User: The target is an antibiotic biosynthesis monooxygenase from unclassified Limnohabitans.

Target sequence: MTQQAHLRPAIPVFVVLAEFVVKEGMLEVFLAHAFDDAQSSLAKEPGCLQFDVLRSSDHPNGVLFYEVYQSRQAFEEHLKTPHVDKFRAILSEHVQVERPVRTLQRLSPVPT

Starting nanobody, numbered sequentially along the chain: QVQLQESGGGLVQPGGSLRLSCAASGSISSLFLIGWYRQVPGKERELVATISSDGNTDFADSARGRFTISRGNAKNTVYLQMNNLKPEDTAVYYCWSISRGSFYSATWGQGTQVTVSS

In silico complex, binder last:
């Protein structure tokens, strides 16, 4: 969680929900690539505040990324990075379905 | 599904100019990002320039100040104007886009060769 001064008003973060249905037998390899993308994003992008890789409880091959950026512009920068390009390159071999990505503003919690 | 077709590549002398065009099969106003990468043989593709759906432009350091990017929504085309070209700009130039709602999938054009040589 990013620390903020308590006297500054909260600036809404830009949230991205990306969901994949991974091909049968490809989940372990897909997750290795997803972890690399998440780790690189957090390490190399000042505007990437959070990047959680989640497995669906309801779908054995469902994976969801919960991503948080300082702004829409920070997310645009994310999409132009070499580590995202690397992740994109493996999708056709490992992903059966990429669901429509949702973008949101987080209204709660408010950073303290 | 958007398809991208580049044109305008060719041979030019150092200091010259070229304008690349990228015609999209769908509306470019529905794309989240569209722009240009280039690739020198044996190297990874590198970003050159992008324009967002909001009209914000961005450039690699090697292109900044020499290249401009614009879009003609009526012609459904994105343009890369390349000025003061240098031998190191020699590459295959690819149009590239990200559609709204499919950010982790990208569409690539077939590429157009730009050669800067005296």
């Amino acid at each position: 969680m990013t620390q903020q001064a308590h006297l500054r008003p909260a600036i809404p973060v830009f949230v991205v929900l990306a969901e994949f249905v991974v091909k049968e037998g490809m989940l372990e390899v897909f997750l290795a690539h997803a972890f690399d993308d998440a780790q690189s994003s957090l390490a190399k992008e000042p505007g990437c505040l959070q990047f959680d890789v989640l497995r669906s409880s309801d779908h054995p091959n469902g994976v969801l990324f919960y991503e948080v950026y300082q702004s829409r512009q920070a997310f645009e920068e994310h999409l132009k990075t070499p580590h995202v390009d690397k992740f994109r390159a493996i999708l056709s071999e490992h992903v059966q379905v990429e669901r429509p990505v949702r973008t949101l503003q987080r209204l709660s919690p408010v950073p303290t | 599904q958007v398809q991208l077709q580049e044109s305008g590549g060719g041979l030019v002398q150092p200091g010259g100019s070229l304008r690349l065009s990228c015609a999209a099969s769908g509306s470019i106003s529905s794309l989240f990002l569209i722009g240009w990468y280039r690739q020198v043989p044996g190297k990874e593709r590198e970003l050159v320039a992008t324009i967002s759906s909001d009209g914000n432009t961005d450039f690699a350091d090697s292109a900044r100040g020499r290249f401009t990017i614009s879009r003609g929504n009526a012609k459904n085309t994105v343009y890369l104007q390349m000025n003061n070209l240098k031998p190191e700009d020699t590459a295959v130039y690819y149009c590239w886009s990200i559609s709204r709602g499919s950010f982790y999938s990208a569409t690539w054009g077939q590429g157009t060769q730009v050669t800067v040589s005296s």

Reply: Every structure and outcome here comes from prediction, and no binding affinity is measured.

User: What does Ala106→Asn do in the nanobody's CDR3?

Reply: It is predicted to strengthen binding, so this variant becomes the parent. Alanine only grazes the target's Arg88, while the longer, polar asparagine rests against it, which probably explains the gain. The binder's Thr50 and Ser102 also gain hydrogen bonds to target Lys80 and Glu98, respectively.

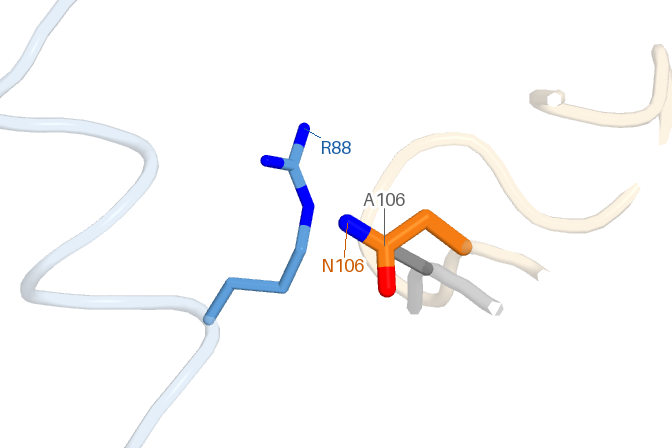
Ala106→Asn beside target Arg88, with the old side chain gray, the new one orange and target residues blue. Dashes in these pictures mark polar contacts in a single prediction; some don't hold up in repeat predictions, and the text doesn't count them.

User: What about Asp58→Ser in CDR2, with Ser102→Ala and Phe103→Pro in CDR3?

Reply: Predicted binding is far weaker, and the parent stays. In the parent, Asp58 forms a salt bridge with target Lys80, Ser102 hydrogen-bonds to Glu98, and Phe103 lies against Phe75, Leu79, Val101 and Thr103. The variant has no reliable modelled placement, so the cause is unclear.

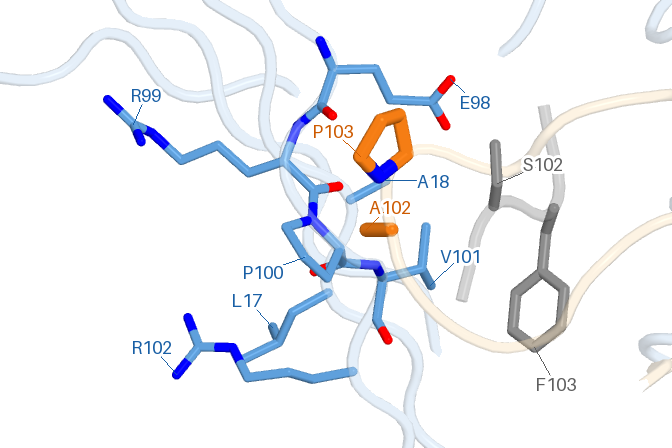
Phe103→Pro and Ser102→Ala, overlaid on the parent's pose near target Glu98, Pro100 and Val101.

User: And Phe32→Leu in CDR1, Asn56→Arg in CDR2 and Phe103→Pro?

Reply: This variant is predicted to bind more tightly and becomes the parent. Where Asn56 had no lasting contact, arginine reaches target Gln73 and forms a salt bridge with Glu76. Pro103 still covers target Phe75, Leu79 and Val101 and adds a backbone hydrogen bond to Arg88, while Leu32 retains only Glu76 from phenylalanine's broader footprint. The new charge pair is a plausible contributor, though no mutation is isolated.

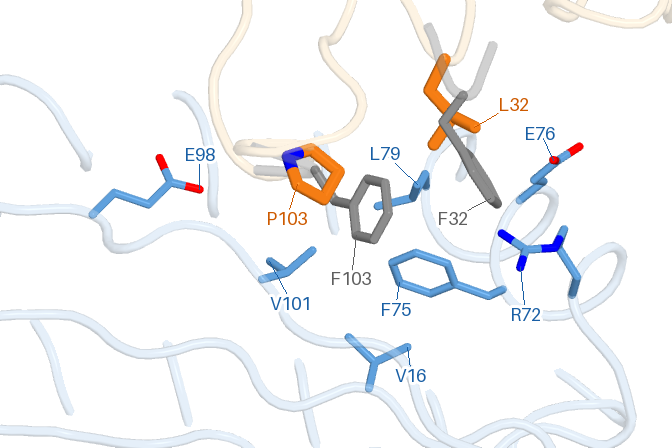
Phe103→Pro and Phe32→Leu near target Phe75, Glu76, Leu79 and Val101.

User: How do Gly101→Leu, Pro103→Trp and Ser105→Lys fare in CDR3?

Reply: They are expected to hurt badly, leaving no dependable pose, and the parent is kept. Its Gly101 pairs backbones with target Val101, Pro103 sits by Phe75 and Leu79, and Ser105 hydrogen-bonds to Glu98. Enlarging all of them may crowd the loop, even though lysine's charge would complement Glu98.

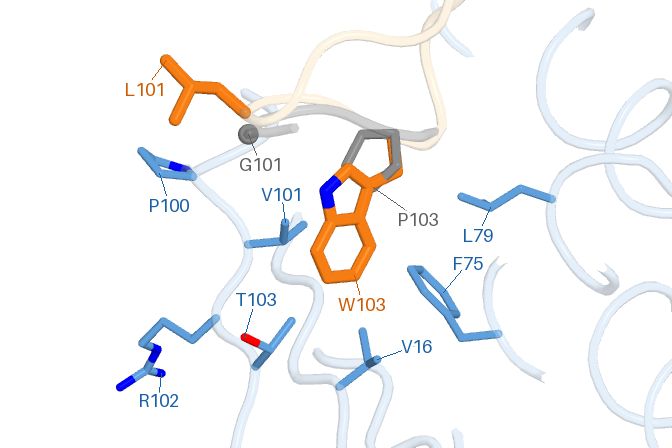
Pro103→Trp and Gly101→Leu near target Phe75, Leu79, Pro100 and Val101.

User: What happens with Arg56→Lys, Tyr104→Thr and Asn106→His?

Reply: The predicted effect is strongly negative, with no trustworthy pose, so the parent stands. Its Tyr104 nestles among target Ala18, Phe20, Phe65, Val84 and Phe87 and hydrogen-bonds to Glu67 and His78. Threonine is probably too short for that pocket. The other mutations alter the partners of target Glu76 and Arg88 and may contribute.

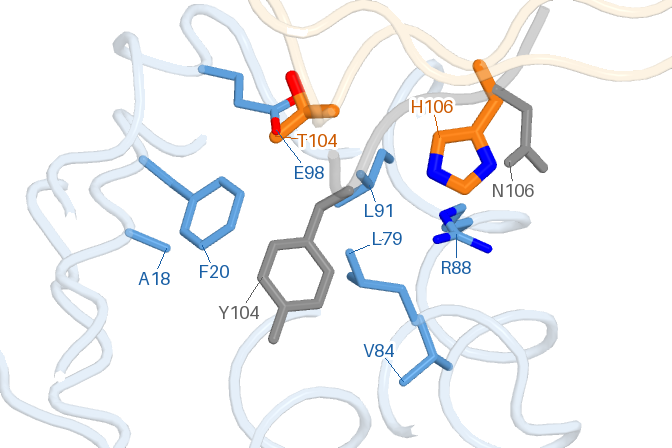
Tyr104→Thr and Asn106→His, overlaid on the parent's pose near target Phe20, Val84 and Arg88.

User: What about Arg56→Asn, Arg100→Ala and Asn106→Gly?

Reply: These are predicted to weaken binding and are dropped. Asn56 gives up target Gln73 and the Glu76 salt bridge, and Gly106 loses its hold on Arg88. Ala100, replacing an arginine that hardly met the target, takes over Gly101's backbone bond to target Val101. The lost side-chain contacts probably outweigh the new ones, including binder Trp96 against Arg88.

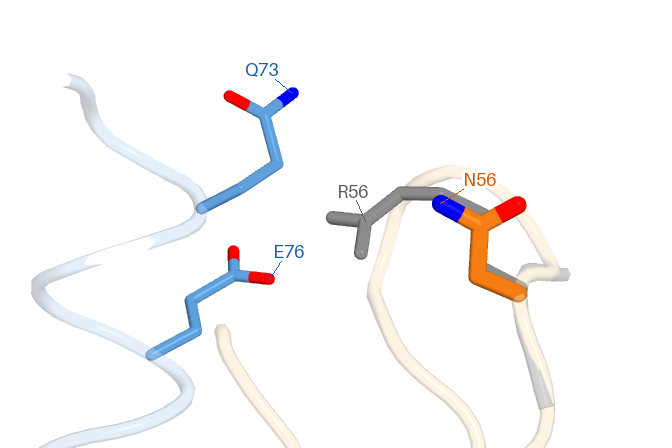
Arg56→Asn beside target Gln73 and Glu76.

User: And Asp54→Glu alone, in CDR2?

Reply: Predicted binding is essentially unchanged, so the parent remains. Aspartate makes no persistent contact here. The longer glutamate approaches the similarly charged target Glu76, apparently at little cost.

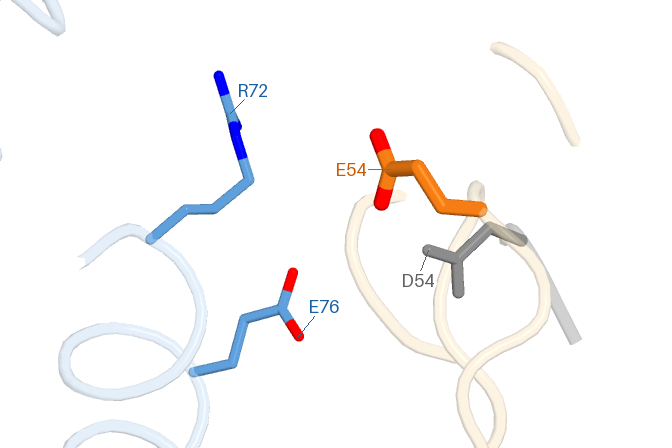
Asp54→Glu near target Arg72 and Glu76.

User: What do Arg56→Asp, Gly101→Pro and Ser102→Gly do?

Reply: The variant is predicted to bind much more weakly and is set aside. Asp56 loses target Gln73 and Glu76, putting a negative charge where a positive one paired with an acid, a likely penalty. Pro101 keeps the backbone bond to target Val101 and adds contact with Pro100, while position 102 still just brushes Glu98. Proline and glycine may also change the loop's preferred shape.

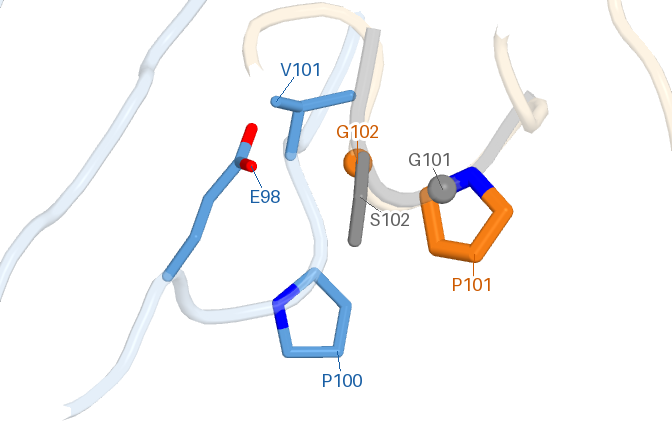
Gly101→Pro and Ser102→Gly near target Glu98, Pro100 and Val101.

User: How about Asp54→Glu together with Ile98→Val and Gly101→Val in CDR3?

Reply: The predicted effect is positive, making this the parent. The binder's Val101 preserves the backbone bond to the target's Val101 and adds nonpolar contact with Pro100. Val98 eases away from target Leu79, Glu54 skims Arg72, and framework Tyr37 loses target Asp85. Since Asp54→Glu alone was neutral, the valines probably matter, separately or in combination.

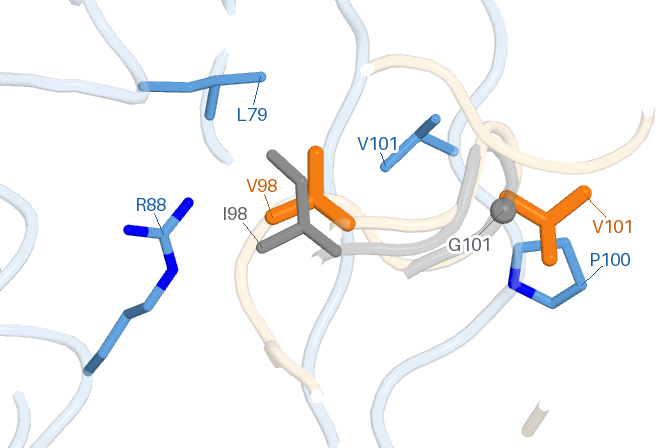
Gly101→Val and Ile98→Val near target Leu79, Arg88, Pro100 and Val101.

User: What comes of Asp58→Ser, Ser99→Pro and Ser102→Ala?

Reply: Predicted binding is stronger, and the parent now includes these mutations. Ser58 trades the salt bridge with target Lys80 for a hydrogen bond and removes a negative charge near Glu77. Ala102 settles against target Glu98, which serine only brushed. Position 99 has no steady contact either way, but proline may stiffen CDR3. Asp58→Ser and Ser102→Ala also appeared in a much poorer variant, so their effect seems to depend on the surrounding sequence.

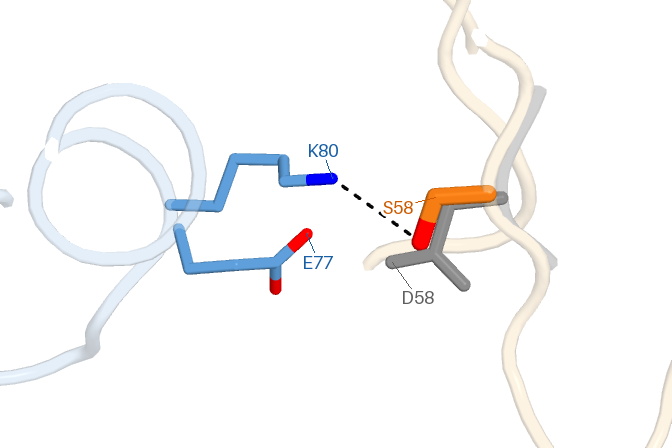
Asp58→Ser beside target Glu77 and Lys80.

User: And Ser52→Gly in CDR2?

Reply: The predicted effect is about neutral, so the parent is retained. Both residues scarcely reach target Glu76. The binder's Arg56 loses its salt bridge while Leu32 gains contact with target Phe75 and Glu76, changes that may offset each other.

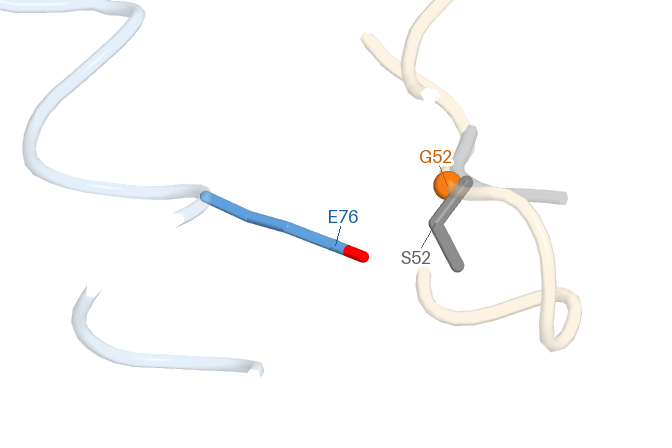
Ser52→Gly beside target Glu76.

User: What about Leu32→Phe, Ala102→Gly and Tyr104→Ile?

Reply: Predicted binding is much weaker, without a credible pose, and the parent stays. Its Leu32 touches the target only lightly, and Ala102 rests on target Glu98. Tyr104→Ile is the main suspect, since isoleucine is hydrophobic but lacks the ring and the hydroxyl that reach toward target Glu67 and His78.

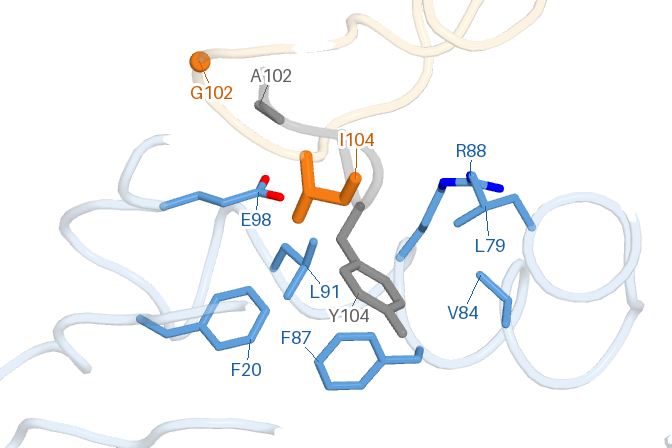
Tyr104→Ile and Ala102→Gly, overlaid on the parent's pose near target Phe20, Phe87 and Glu98.

User: How do Arg56→Asn, Val101→Thr and Asn106→Gly compare?

Reply: They are expected to hurt greatly and are not kept. Asn56 loses the salt bridge to target Glu76 and only grazes Gln73, while Gly106 nearly lets go of Arg88. Thr101 keeps the backbone bond to target Val101 and touches Pro100. The mutations at 56 and 106 have accompanied a predicted loss before, which points to them, but the contacts don't explain why this loss is larger.

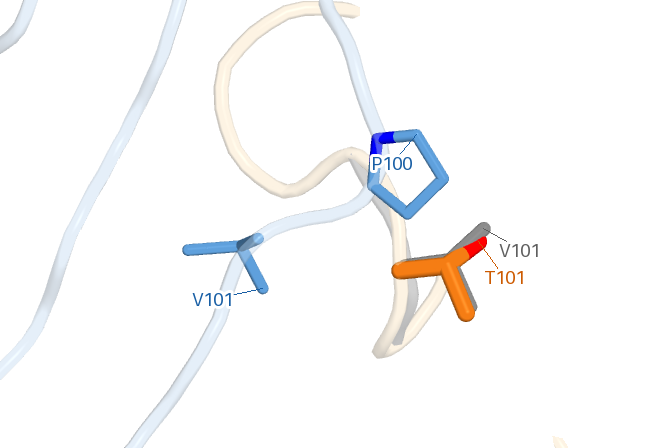
Val101→Thr beside target Pro100 and Val101.

User: And Leu32→Ile, Thr50→Asn in CDR2 and Ser105→Thr?

Reply: This variant is predicted to bind more weakly, so the parent holds. Ile32 sits more closely against target Phe75, Glu76 and Leu79, Asn50 keeps the hydrogen bond to Lys80, and Thr105 keeps those to Glu98. The binder's Tyr104 does lose its backbone bond to target Arg88, but otherwise the contacts offer little explanation.

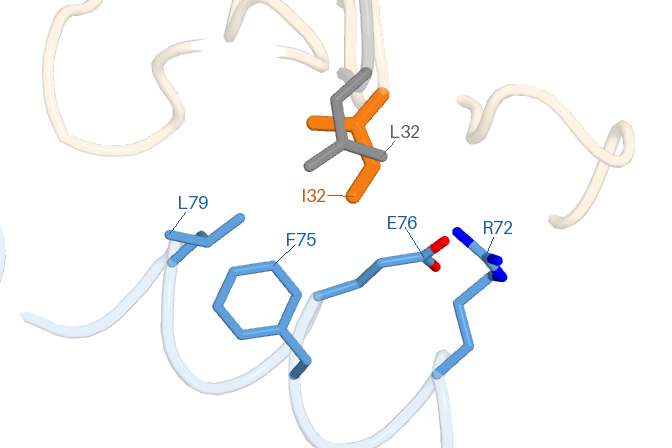
Leu32→Ile near target Arg72, Phe75, Glu76 and Leu79.

User: What does Tyr104→Asn do alone?

Reply: It is predicted to weaken binding drastically, with no convincing pose, and is discarded. Here the loss belongs to position 104. Asparagine can form hydrogen bonds, but it probably cannot fill the space among target Phe20, Phe65 and Phe87 while also reaching Glu67 and His78.

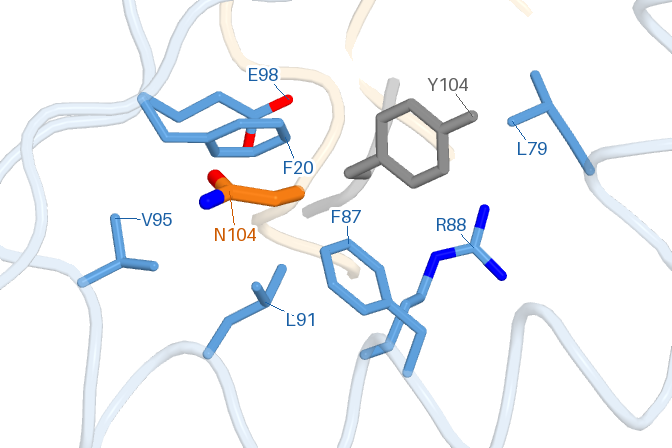
Tyr104→Asn, overlaid on the parent's pose near target Phe20, Phe87 and Glu98.

User: What about Glu54→Ile, Arg56→Asp and Asn106→Ser?

Reply: The predicted effect is negative, and the parent is unchanged. In this parent, Glu54 forms a salt bridge with target Arg72 and Arg56 with Glu76, and neither replacement holds a contact. Ser106 still lies against target Arg88, so the missing charge pairs are the likelier cause.

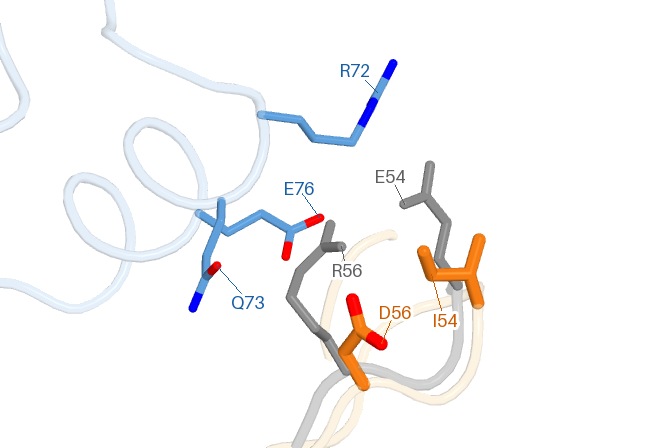
Arg56→Asp and Glu54→Ile near target Arg72, Gln73 and Glu76.

User: And Leu32→Lys, Pro103→Ala and Tyr104→Lys?

Reply: Predicted binding is far weaker, with no reliable placement, so these are left out. Leu32 contributes little contact, but Pro103 covers target Phe75, Leu79 and Val101, and alanine offers less surface. Lys104 would put a flexible, charged chain in tyrosine's largely hydrophobic pocket, probably a poor fit despite target Glu67.

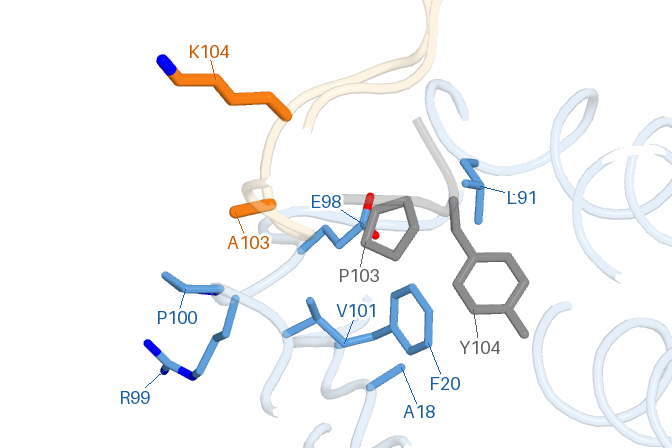
Tyr104→Lys and Pro103→Ala, overlaid on the parent's pose near target Ala18, Phe20 and Val101.

User: Which design is best overall?

Reply: The current parent is predicted to bind far more tightly than the start, with a confidently modelled interface. It carries Phe32→Leu, Asp54→Glu, Asn56→Arg, Asp58→Ser, Ile98→Val, Ser99→Pro, Gly101→Val, Ser102→Ala, Phe103→Pro and Ala106→Asn.

Its sequence is: QVQLQESGGGLVQPGGSLRLSCAASGSISSLLLIGWYRQVPGKERELVATISSEGRTSFADSARGRFTISRGNAKNTVYLQMNNLKPEDTAVYYCWSVPRVAPYSNTWGQGTQVTVSS

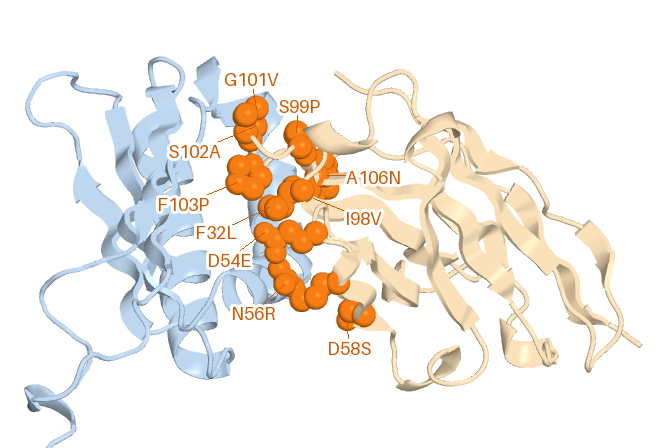
The whole final complex, with the target pale blue, the binder pale orange and side chains that differ from the start as orange spheres.

User: What does this target want from a binder?

Reply: The predictions favor a CDR3 anchored by Tyr104, with its ring in the target's hydrophobic pocket and its hydroxyl near Glu67 and His78. Around it, they favor valine at 101, pairing backbones with target Val101, compact Ala102 and Ser105 against Glu98, proline at 103 over Phe75 and Leu79, and asparagine at 106 against Arg88.

In CDR2, they favor arginine at 56 facing target Glu76, glutamate at 54 facing Arg72, and small hydroxyl side chains at 50 and 58 for Lys80. In CDR1, the binder's Leu33 adds nonpolar contact with target Leu79 and Lys80.

They argue most clearly against replacing Tyr104. They also disfavor losing the positive charge at 56, glycine at 106, and enlarging 101, 103 and 105 together, though that evidence comes from combined mutations.